# Replacements in a minibinder against a Pseudomonas DUF1652 protein

The target was a DUF1652 domain-containing protein from Pseudomonas.

Target sequence: MMTLGLCSLELRNIIECAFLPAHCTCTLAPDQSLTVQVTDPVTGQVELMVTGISTDRLNSSRAISVLISELRQDLEHNRTTFPHALAG

Starting binder: GPPPDEIEIVVGTRILKSESALINFLIKLRGPYGHLTLRRGKDGNTWRADLIKYPDPKYDEEKAKRYRINIVRDKNGNLHVRITEIIPKKHQ

A model of the two together, with the target as the first chain:
């Protein structure tokens, strides 16, 4: 169970490992928010970047699991939805 | 389809030379109190970013400004960035 005192390194490692084998970089901004970036390990291209993720509510393993699920949905949405939403 | 409840206004354009420059530009555009999501399209030559900027750390939705950023890579590798502000139509 993560508490308010959980080290930012532990939180970042949990998130980064959740996206293997894709390369995931999770960084903590000065405002205590997280930035998650997922890149293709072959091309190095950024597939998804989400910034401004509040850490105030990431105080439990359940909250972290919900965040990971939401990020995975965002990643899958890019791969299934963009044919309808791509600009010409 | 039905008309959107939102108005889109182009507020800026840029030409950037790399994905790294794009990331740096988007982070600066986001500012200290923003939520930015960048997604790459399946064709590999387009991206879309969605940005919500807040004027302060209260994250007040009534004061938030929303932007859509469309990015297209041309044949020379340059990234053409179009920034639109999304303004909701307000009913009475």
């Amino acid at each position: 169970m993560m508490t308010l005192g959980l080290c930012s390194l532990e939180l970042r490692n949990i998130i980064e490992c959740a996206f293997l084998p894709a390369h995931c970089t999770c960084t903590l901004a000065p405002d205590q928010s997280l930035t998650v970036q997922v890149t293709d390990p072959v091309t190095g291209q950024v597939e998804l970047m989400v910034t401004g993720i509040s850490t105030d509510r990431l105080n439990s393993s359940r909250a972290i699991s919900v965040l990971i699920s939401e990020l995975r949905q965002d990643l899958e949405h890019n791969r299934t939805t963009f044919p309808h939403a791509l600009a010409g | 389809g039905p008309p959107p409840d939102e108005i889109e206004i182009v507020v800026g354009t840029r030409i950037l030379k790399s994905e790294s420059a794009l990331i740096n530009f988007l982070i600066k555009l986001r500012g200290p109190y923003g939520h930015l999501t960048l997604r790459r399209g399946k064709d590999g030559n387009t991206w879309r970013a969605d940005l919500i900027k807040y004027p302060d750390p209260k994250y007040d939705e009534e004061k938030a400004k929303r932007y859509r950023i469309n990015i297209v890579r041309d044949k020379n590798g340059n990234l053409h960035v179009r920034i639109t502000e999304i303004i909701p139509k307000k009913h009475q």

All structures and binding outcomes here were predicted by computation, and none was measured.

## Round 1: isoleucine 27 to valine, arginine 39 to glycine

In the binder's first helix, Ile27 rested against target Met49. On its second strand, Arg39 formed a salt bridge with target Asp74 and touched Asn78 and Phe82. The variant ranked lower than the starting design, which remained the template. No reliable pose emerged; shortening both side chains may have removed too much contact.

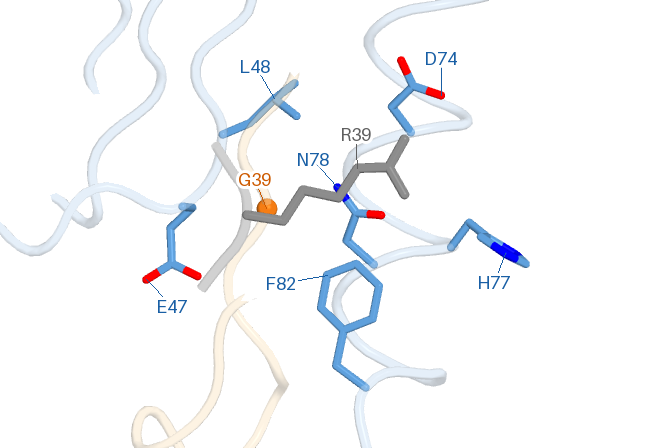
Arginine 39 to glycine near target Asp74, Asn78 and Phe82, with the old side chain gray, the new residue orange and target residues blue. Each close-up shows one of several predicted models, with close polar atoms joined by dashes; some don't hold up in repeat predictions, and the text doesn't count them.

## Round 2: leucine 38 to tyrosine, arginine 48 to isoleucine

Binder Leu38 met target Met49 through both backbone hydrogen bonding and packing, while binder Arg48 lay against target Phe82. The pair was predicted to be damaging. The binder could not be placed confidently, so crowding by the larger tyrosine was only a possible cause.

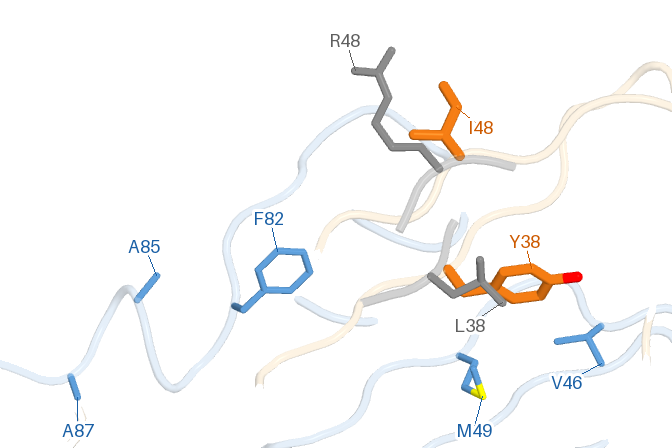
Leucine 38 to tyrosine and arginine 48 to isoleucine, with target Val46, Met49 and Phe82.

## Round 3: arginine 30 to serine, leucine 36 to tryptophan, threonine 46 to alanine

Binder Arg30 and the Leu36 backbone hydrogen-bonded to target Thr51, and Arg30 also formed a salt bridge with target Asp31. Binder Thr46 grazed target Leu86. This combination was inferior by the score and had no dependable pose. Tryptophan may have been too bulky for the paired strands, though its effect was not isolated.

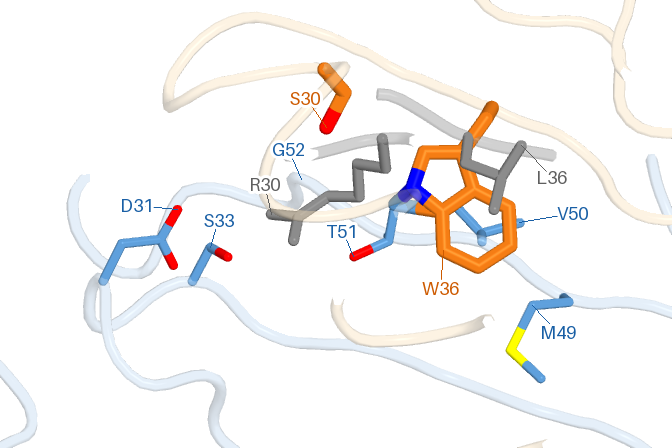
Leucine 36 to tryptophan and arginine 30 to serine, with target Asp31, Met49 and Thr51.

## Round 4: glutamate 19 to phenylalanine, isoleucine 27 to leucine, threonine 37 to valine

Binder Glu19 touched target Gln45 and Val46, hydrogen-bonding to the latter's backbone. Binder Ile27 contacted target Met49, and binder Thr37 brushed the target strand from Leu48 to Val50. The modelled interface improved, and this variant became the template.

Val37 now packed against target Val50, Phe19 kept contact with target Val46 without the hydrogen bond, and Leu27 touched the target only lightly. Elsewhere, binder Arg73 gained a hydrogen bond to target Gln45, while Arg39 left target Phe82. Valine has a methyl in place of threonine's hydroxyl, which plausibly suited its nonpolar neighbour, but no single replacement could be credited.

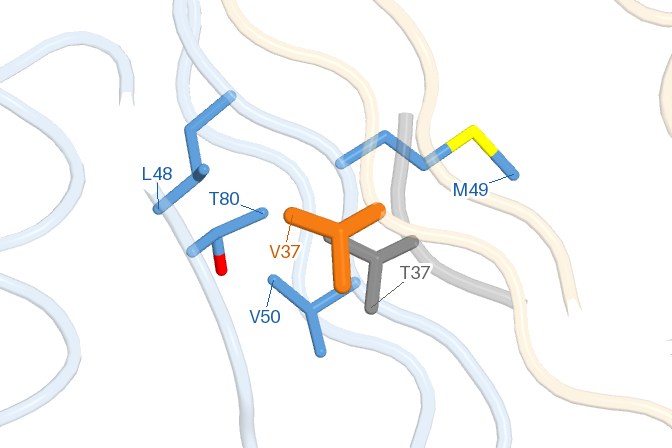
Threonine 37 to valine beside target Leu48, Met49 and Val50.

## Round 5: arginine 30 to histidine, leucine 38 to tyrosine

In the template, Arg30 hydrogen-bonded to target Thr51, and Leu38 paired with target Met49. The variant ranked far lower, with no trustworthy pose. Both designs carrying Tyr38 had lost ground, suggesting a poor fit for the ring, although neither tested it alone.

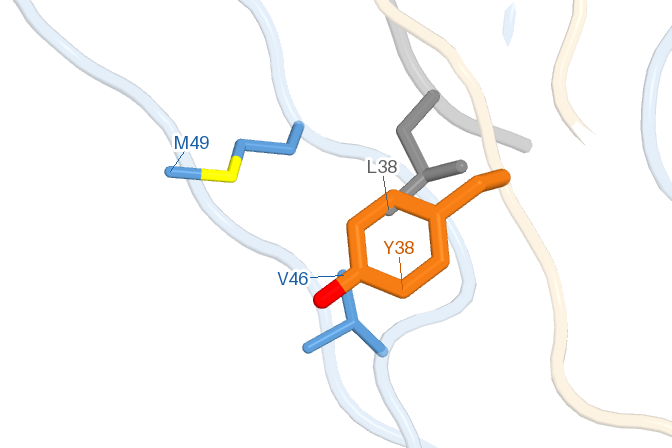
Leucine 38 to tyrosine beside target Val46 and Met49.

## Round 6: valine 37 to threonine, arginine 40 to methionine

Binder Val37 sat against target Val50. Binder Arg40 lay along target Gln45 and Glu47, joining the latter by backbone pairing and a salt bridge. With these replacements the modelled interface deteriorated. Packing and backbone pairing survived, but neutral methionine could not form the salt bridge. That loss, or the more polar Thr37, probably contributed.

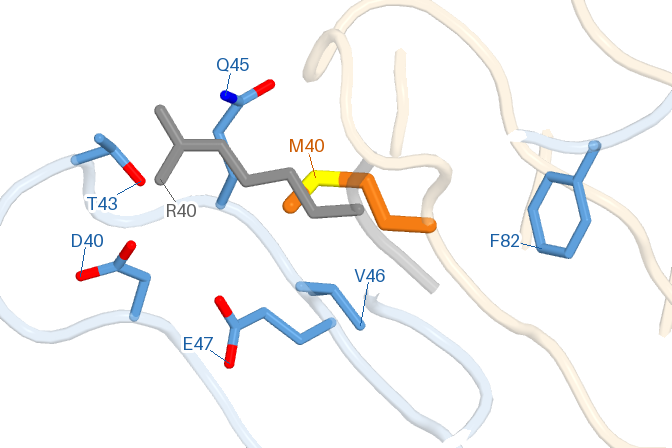
Arginine 40 to methionine near target Gln45 and Glu47.

## Round 7: phenylalanine 19 to leucine, arginine 40 to lysine, tyrosine 59 to glutamate

Binder Phe19 touched target Val46, and Arg40 bridged to target Glu47; Tyr59, in a binder loop, had no lasting contact. The set was predicted to be severely damaging. Keeping a positive charge at position 40 did not suffice in this combination, and without a credible pose the cause stayed unclear.

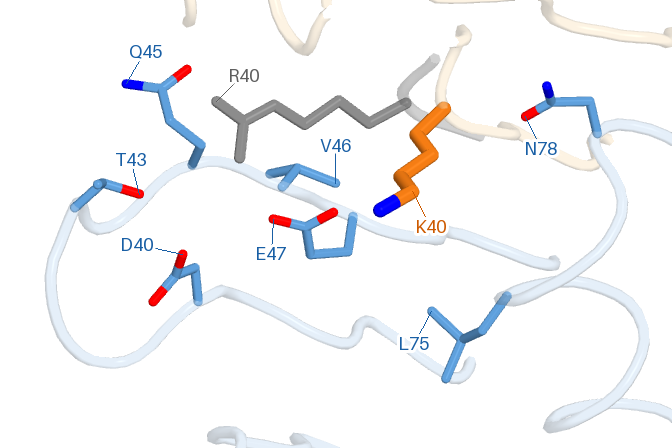
Arginine 40 to lysine, overlaid on the template's pose near target Asp40, Gln45 and Glu47.

## Round 8: histidine 35 to glutamate

His35, on the binder's second strand, lightly touched target Thr51 and Gly52. The single replacement ranked lower. Glu35 retained only faint contact with Thr51, a difference too small to explain the result; the added negative charge may have mattered.

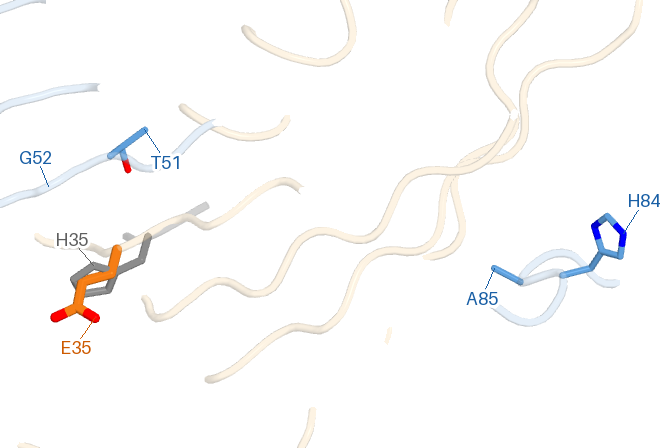
Histidine 35 to glutamate near target Thr51 and Gly52.

## Round 9: histidine 35 to glutamate, arginine 40 to methionine, glutamine 92 to serine

Binder His35 skimmed target Thr51 and Gly52, Arg40 held target Glu47, and the binder's terminal Gln92 had no consistent partner. By the score, the variant was far inferior. Its placement was uncertain, but losing the salt bridge may have compounded the cost of Glu35.

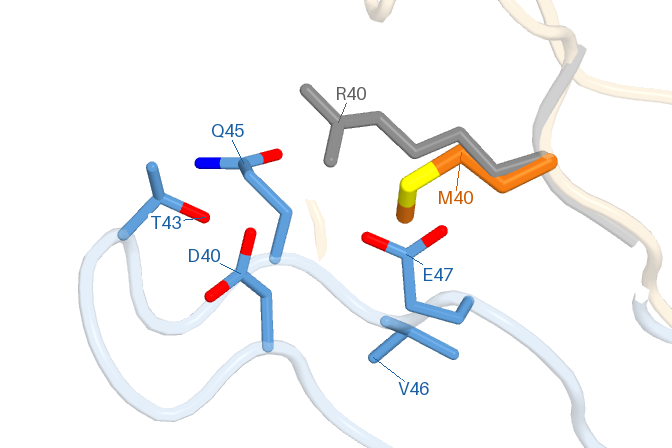
Arginine 40 to methionine, superimposed on the template's pose beside target Gln45 and Glu47.

## Round 10: histidine 35 to serine, arginine 40 to tyrosine, tyrosine 59 to phenylalanine

Of these binder residues, Arg40 engaged target Gln45 and Glu47, His35 grazed target Thr51 and Gly52, and Tyr59 lacked stable contact. The design ranked far lower and gave no reliable complex. Every variant lacking Arg40 had fallen behind, implicating that residue, though always alongside other replacements.

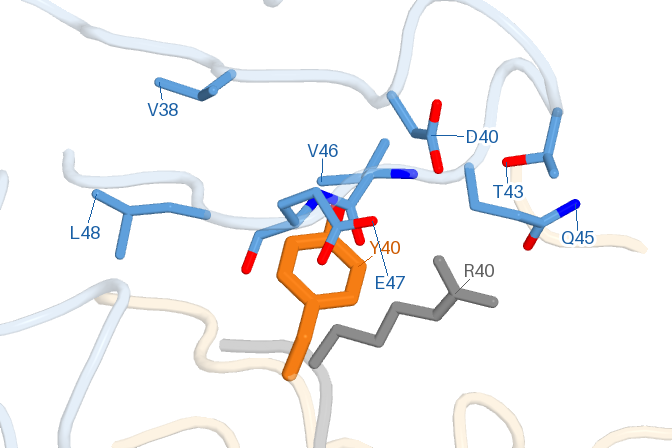
Arginine 40 to tyrosine, laid onto the template's pose near target Gln45, Val46 and Glu47.

## Round 11: glycine 34 to alanine, arginine 39 to lysine

Binder Gly34 just reached target Thr51, and Arg39 leaned on target Asp74 and Asn78. The modelled interface deteriorated. Yet Lys39 kept both contacts and added a salt bridge to Asp74, while Ala34 brushed target Thr51 and Gly52. The contacts did not explain the decline; perhaps glycine's backbone freedom was useful.

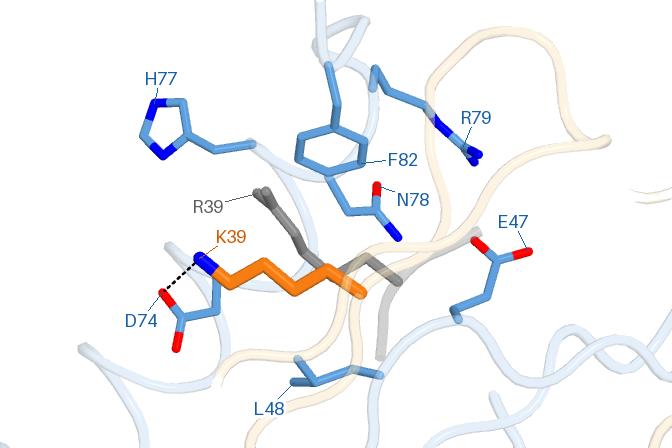
Arginine 39 to lysine among target Asp74, His77 and Asn78.

## Round 12: arginine 48 to lysine

Arg48, on the template's third strand, made no persistent target contact. Lysine was predicted to be tolerated, ranking about the same, and the template was kept. It found no steady partner either, consistent with a peripheral position.

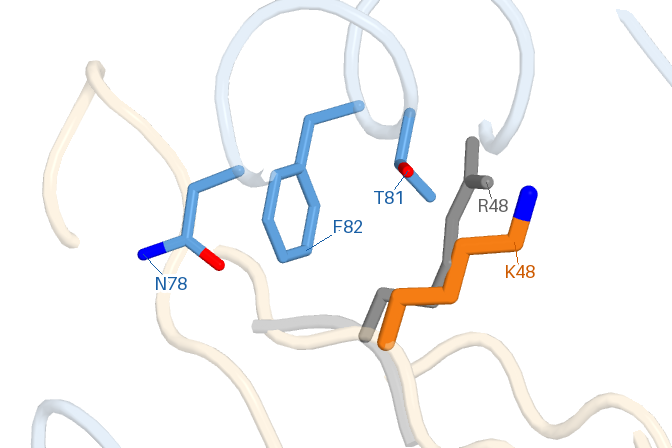
Arginine 48 to lysine, with target Asn78, Thr81 and Phe82.

## Round 13: phenylalanine 19 to glutamine, leucine 36 to methionine

Binder Phe19 rested on target Val46, while Leu36 packed against target Thr51 and bonded to it through the backbone. The pair was predicted to be strongly advantageous and was carried into the template.

Gln19 hydrogen-bonded to the backbone of target Gly44 and Val46 and contacted Gln45 and Val46. Met36 preserved the backbone bonds and reached target Met49. An amide can satisfy exposed backbone groups that a phenyl ring cannot, and flexible methionine can adapt to a nonpolar surface. Either or both could have produced the gain.

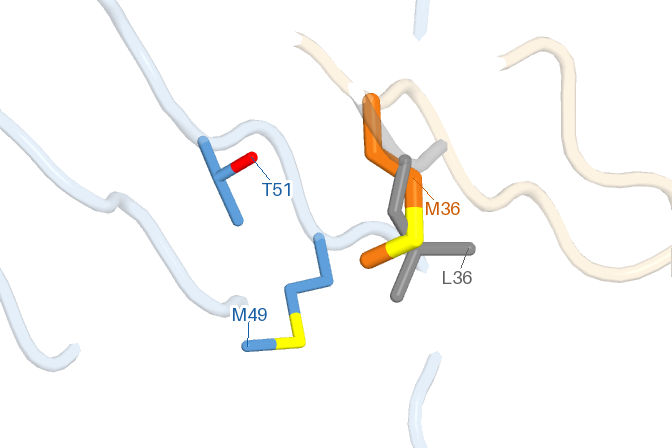
Leucine 36 to methionine beside target Met49 and Thr51.

## Round 14: methionine 36 to leucine, valine 37 to threonine, arginine 48 to glutamine

Binder Met36 and Val37 contacted target Met49 and Val50, respectively, and Arg48 had no steady partner. The result was inferior by the score. Leu36 touched target Met49 and Thr51, and Gln48 reached target Phe82, but Thr37 only skimmed the target strand and binder Leu38 lost its packing against Met49. Looser nonpolar contact along the strand was a likely reason.

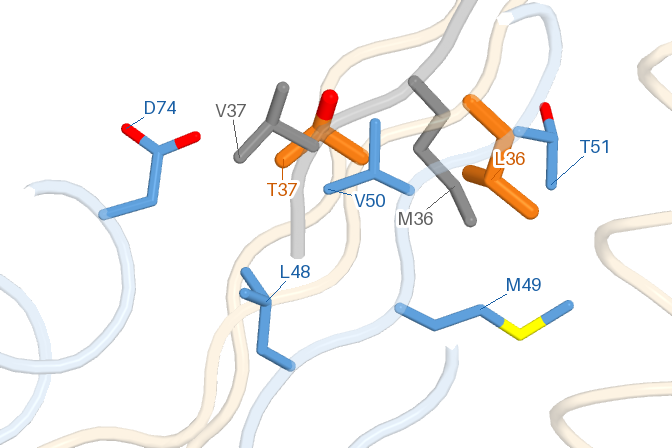
Methionine 36 to leucine and valine 37 to threonine along target Met49, Val50 and Thr51.

## Round 15: arginine 39 to glutamate, lysine 42 to alanine, arginine 82 to glycine

Binder Arg39 lay against target Leu48 and Asp74, binder Lys42 grazed target Asn78, and binder Arg82 made no regular contact. The variant ranked far below the template and could not be positioned with confidence. Glu39 may have repelled Asp74, or glycine may have destabilized the binder's fifth strand.

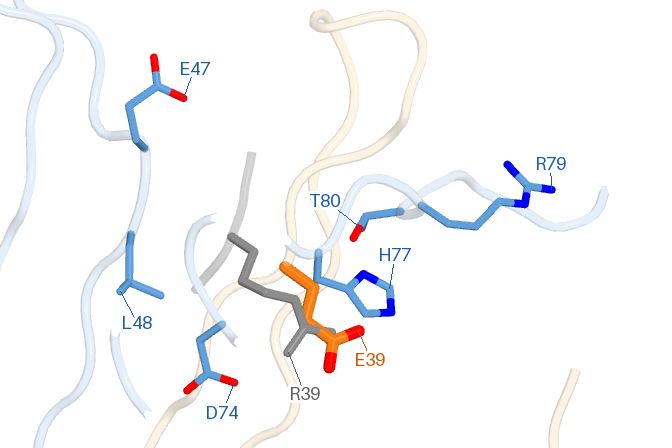
Arginine 39 to glutamate, overlaid on the template's pose near target Leu48 and Asp74.

## Round 16: arginine 30 to alanine

From the binder's first helix, Arg30 hydrogen-bonded to target Thr51. Alanine was superior by the score and entered the template.

Ala30 scarcely reached Thr51, but the binder's Gly34 backbone now bonded to that residue. Binder Ile23 and Leu26 gained packing against target Val46 and Met49, respectively, while Met36 lost its contact with Met49. A small, helix-favoring residue may have let the helix settle closer.

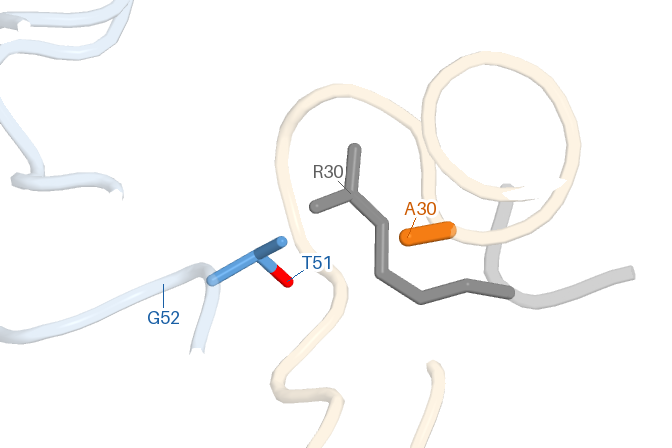
Arginine 30 to alanine near target Thr51 and Gly52.

## Round 17: glycine 44 to asparagine, valine 72 to isoleucine

Binder Gly44 and Val72 had glancing contacts with target Gln45 and Leu86, respectively. The ranking was essentially unchanged, so the template stood. Asn44 still grazed Gln45, Ile72 brushed target Ala85, and binder Arg40 lost its hydrogen bond and packing with Gln45, suggesting that those contacts were dispensable.

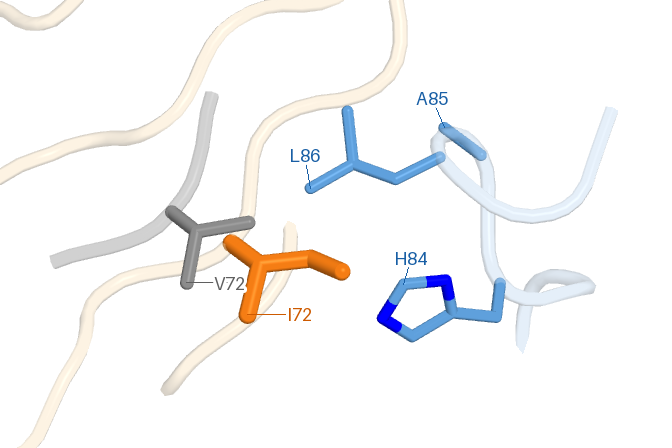
Valine 72 to isoleucine near target Ala85 and Leu86.

## The resulting design

The best design came from round 16 and ranked far higher than the start, with a confidently predicted interface. It carried glutamate 19 to glutamine, isoleucine 27 to leucine, arginine 30 to alanine, leucine 36 to methionine and threonine 37 to valine.

Final binder: GPPPDEIEIVVGTRILKSQSALINFLLKLAGPYGHMVLRRGKDGNTWRADLIKYPDPKYDEEKAKRYRINIVRDKNGNLHVRITEIIPKKHQ

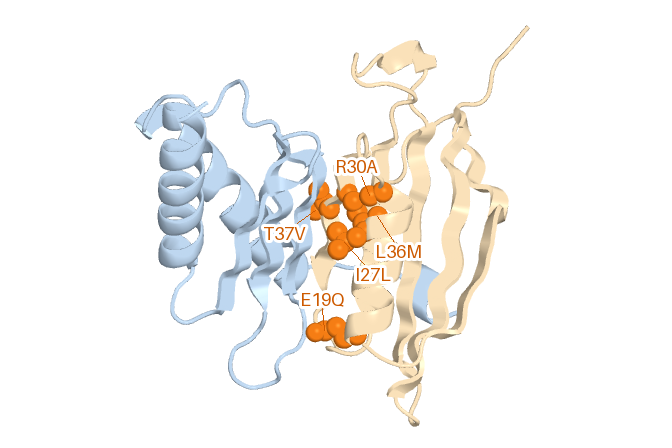
The whole final complex, with the target pale blue, the binder pale orange and side chains differing from the start as orange spheres.

## What the predictions favored

The modelled interface centered on strand pairing, with the backbones of binder Met36, Leu38 and Arg40 bonded to target Thr51, Met49 and Glu47. The predictions favored nonpolar, nonaromatic side chains at binder positions 36 to 38, including valine against target Val50. They also favored arginine at 40 for the salt bridge to Glu47, and at 39 facing the target helix around His77 and Asn78.

On the binder's helix, the preferred arrangement had glutamine at 19 bonding to the target loop's backbone, aliphatic residues at 23, 26 and 27 covering target Met49, and alanine at 30, the only gain traced to a single replacement.

The predictions disfavored glutamate at binder position 35. On the weaker evidence of combined replacements, they also argued against aromatic rings at 36 or 38, threonine at 37, alanine in place of Gly34, and giving up Arg39 or Arg40.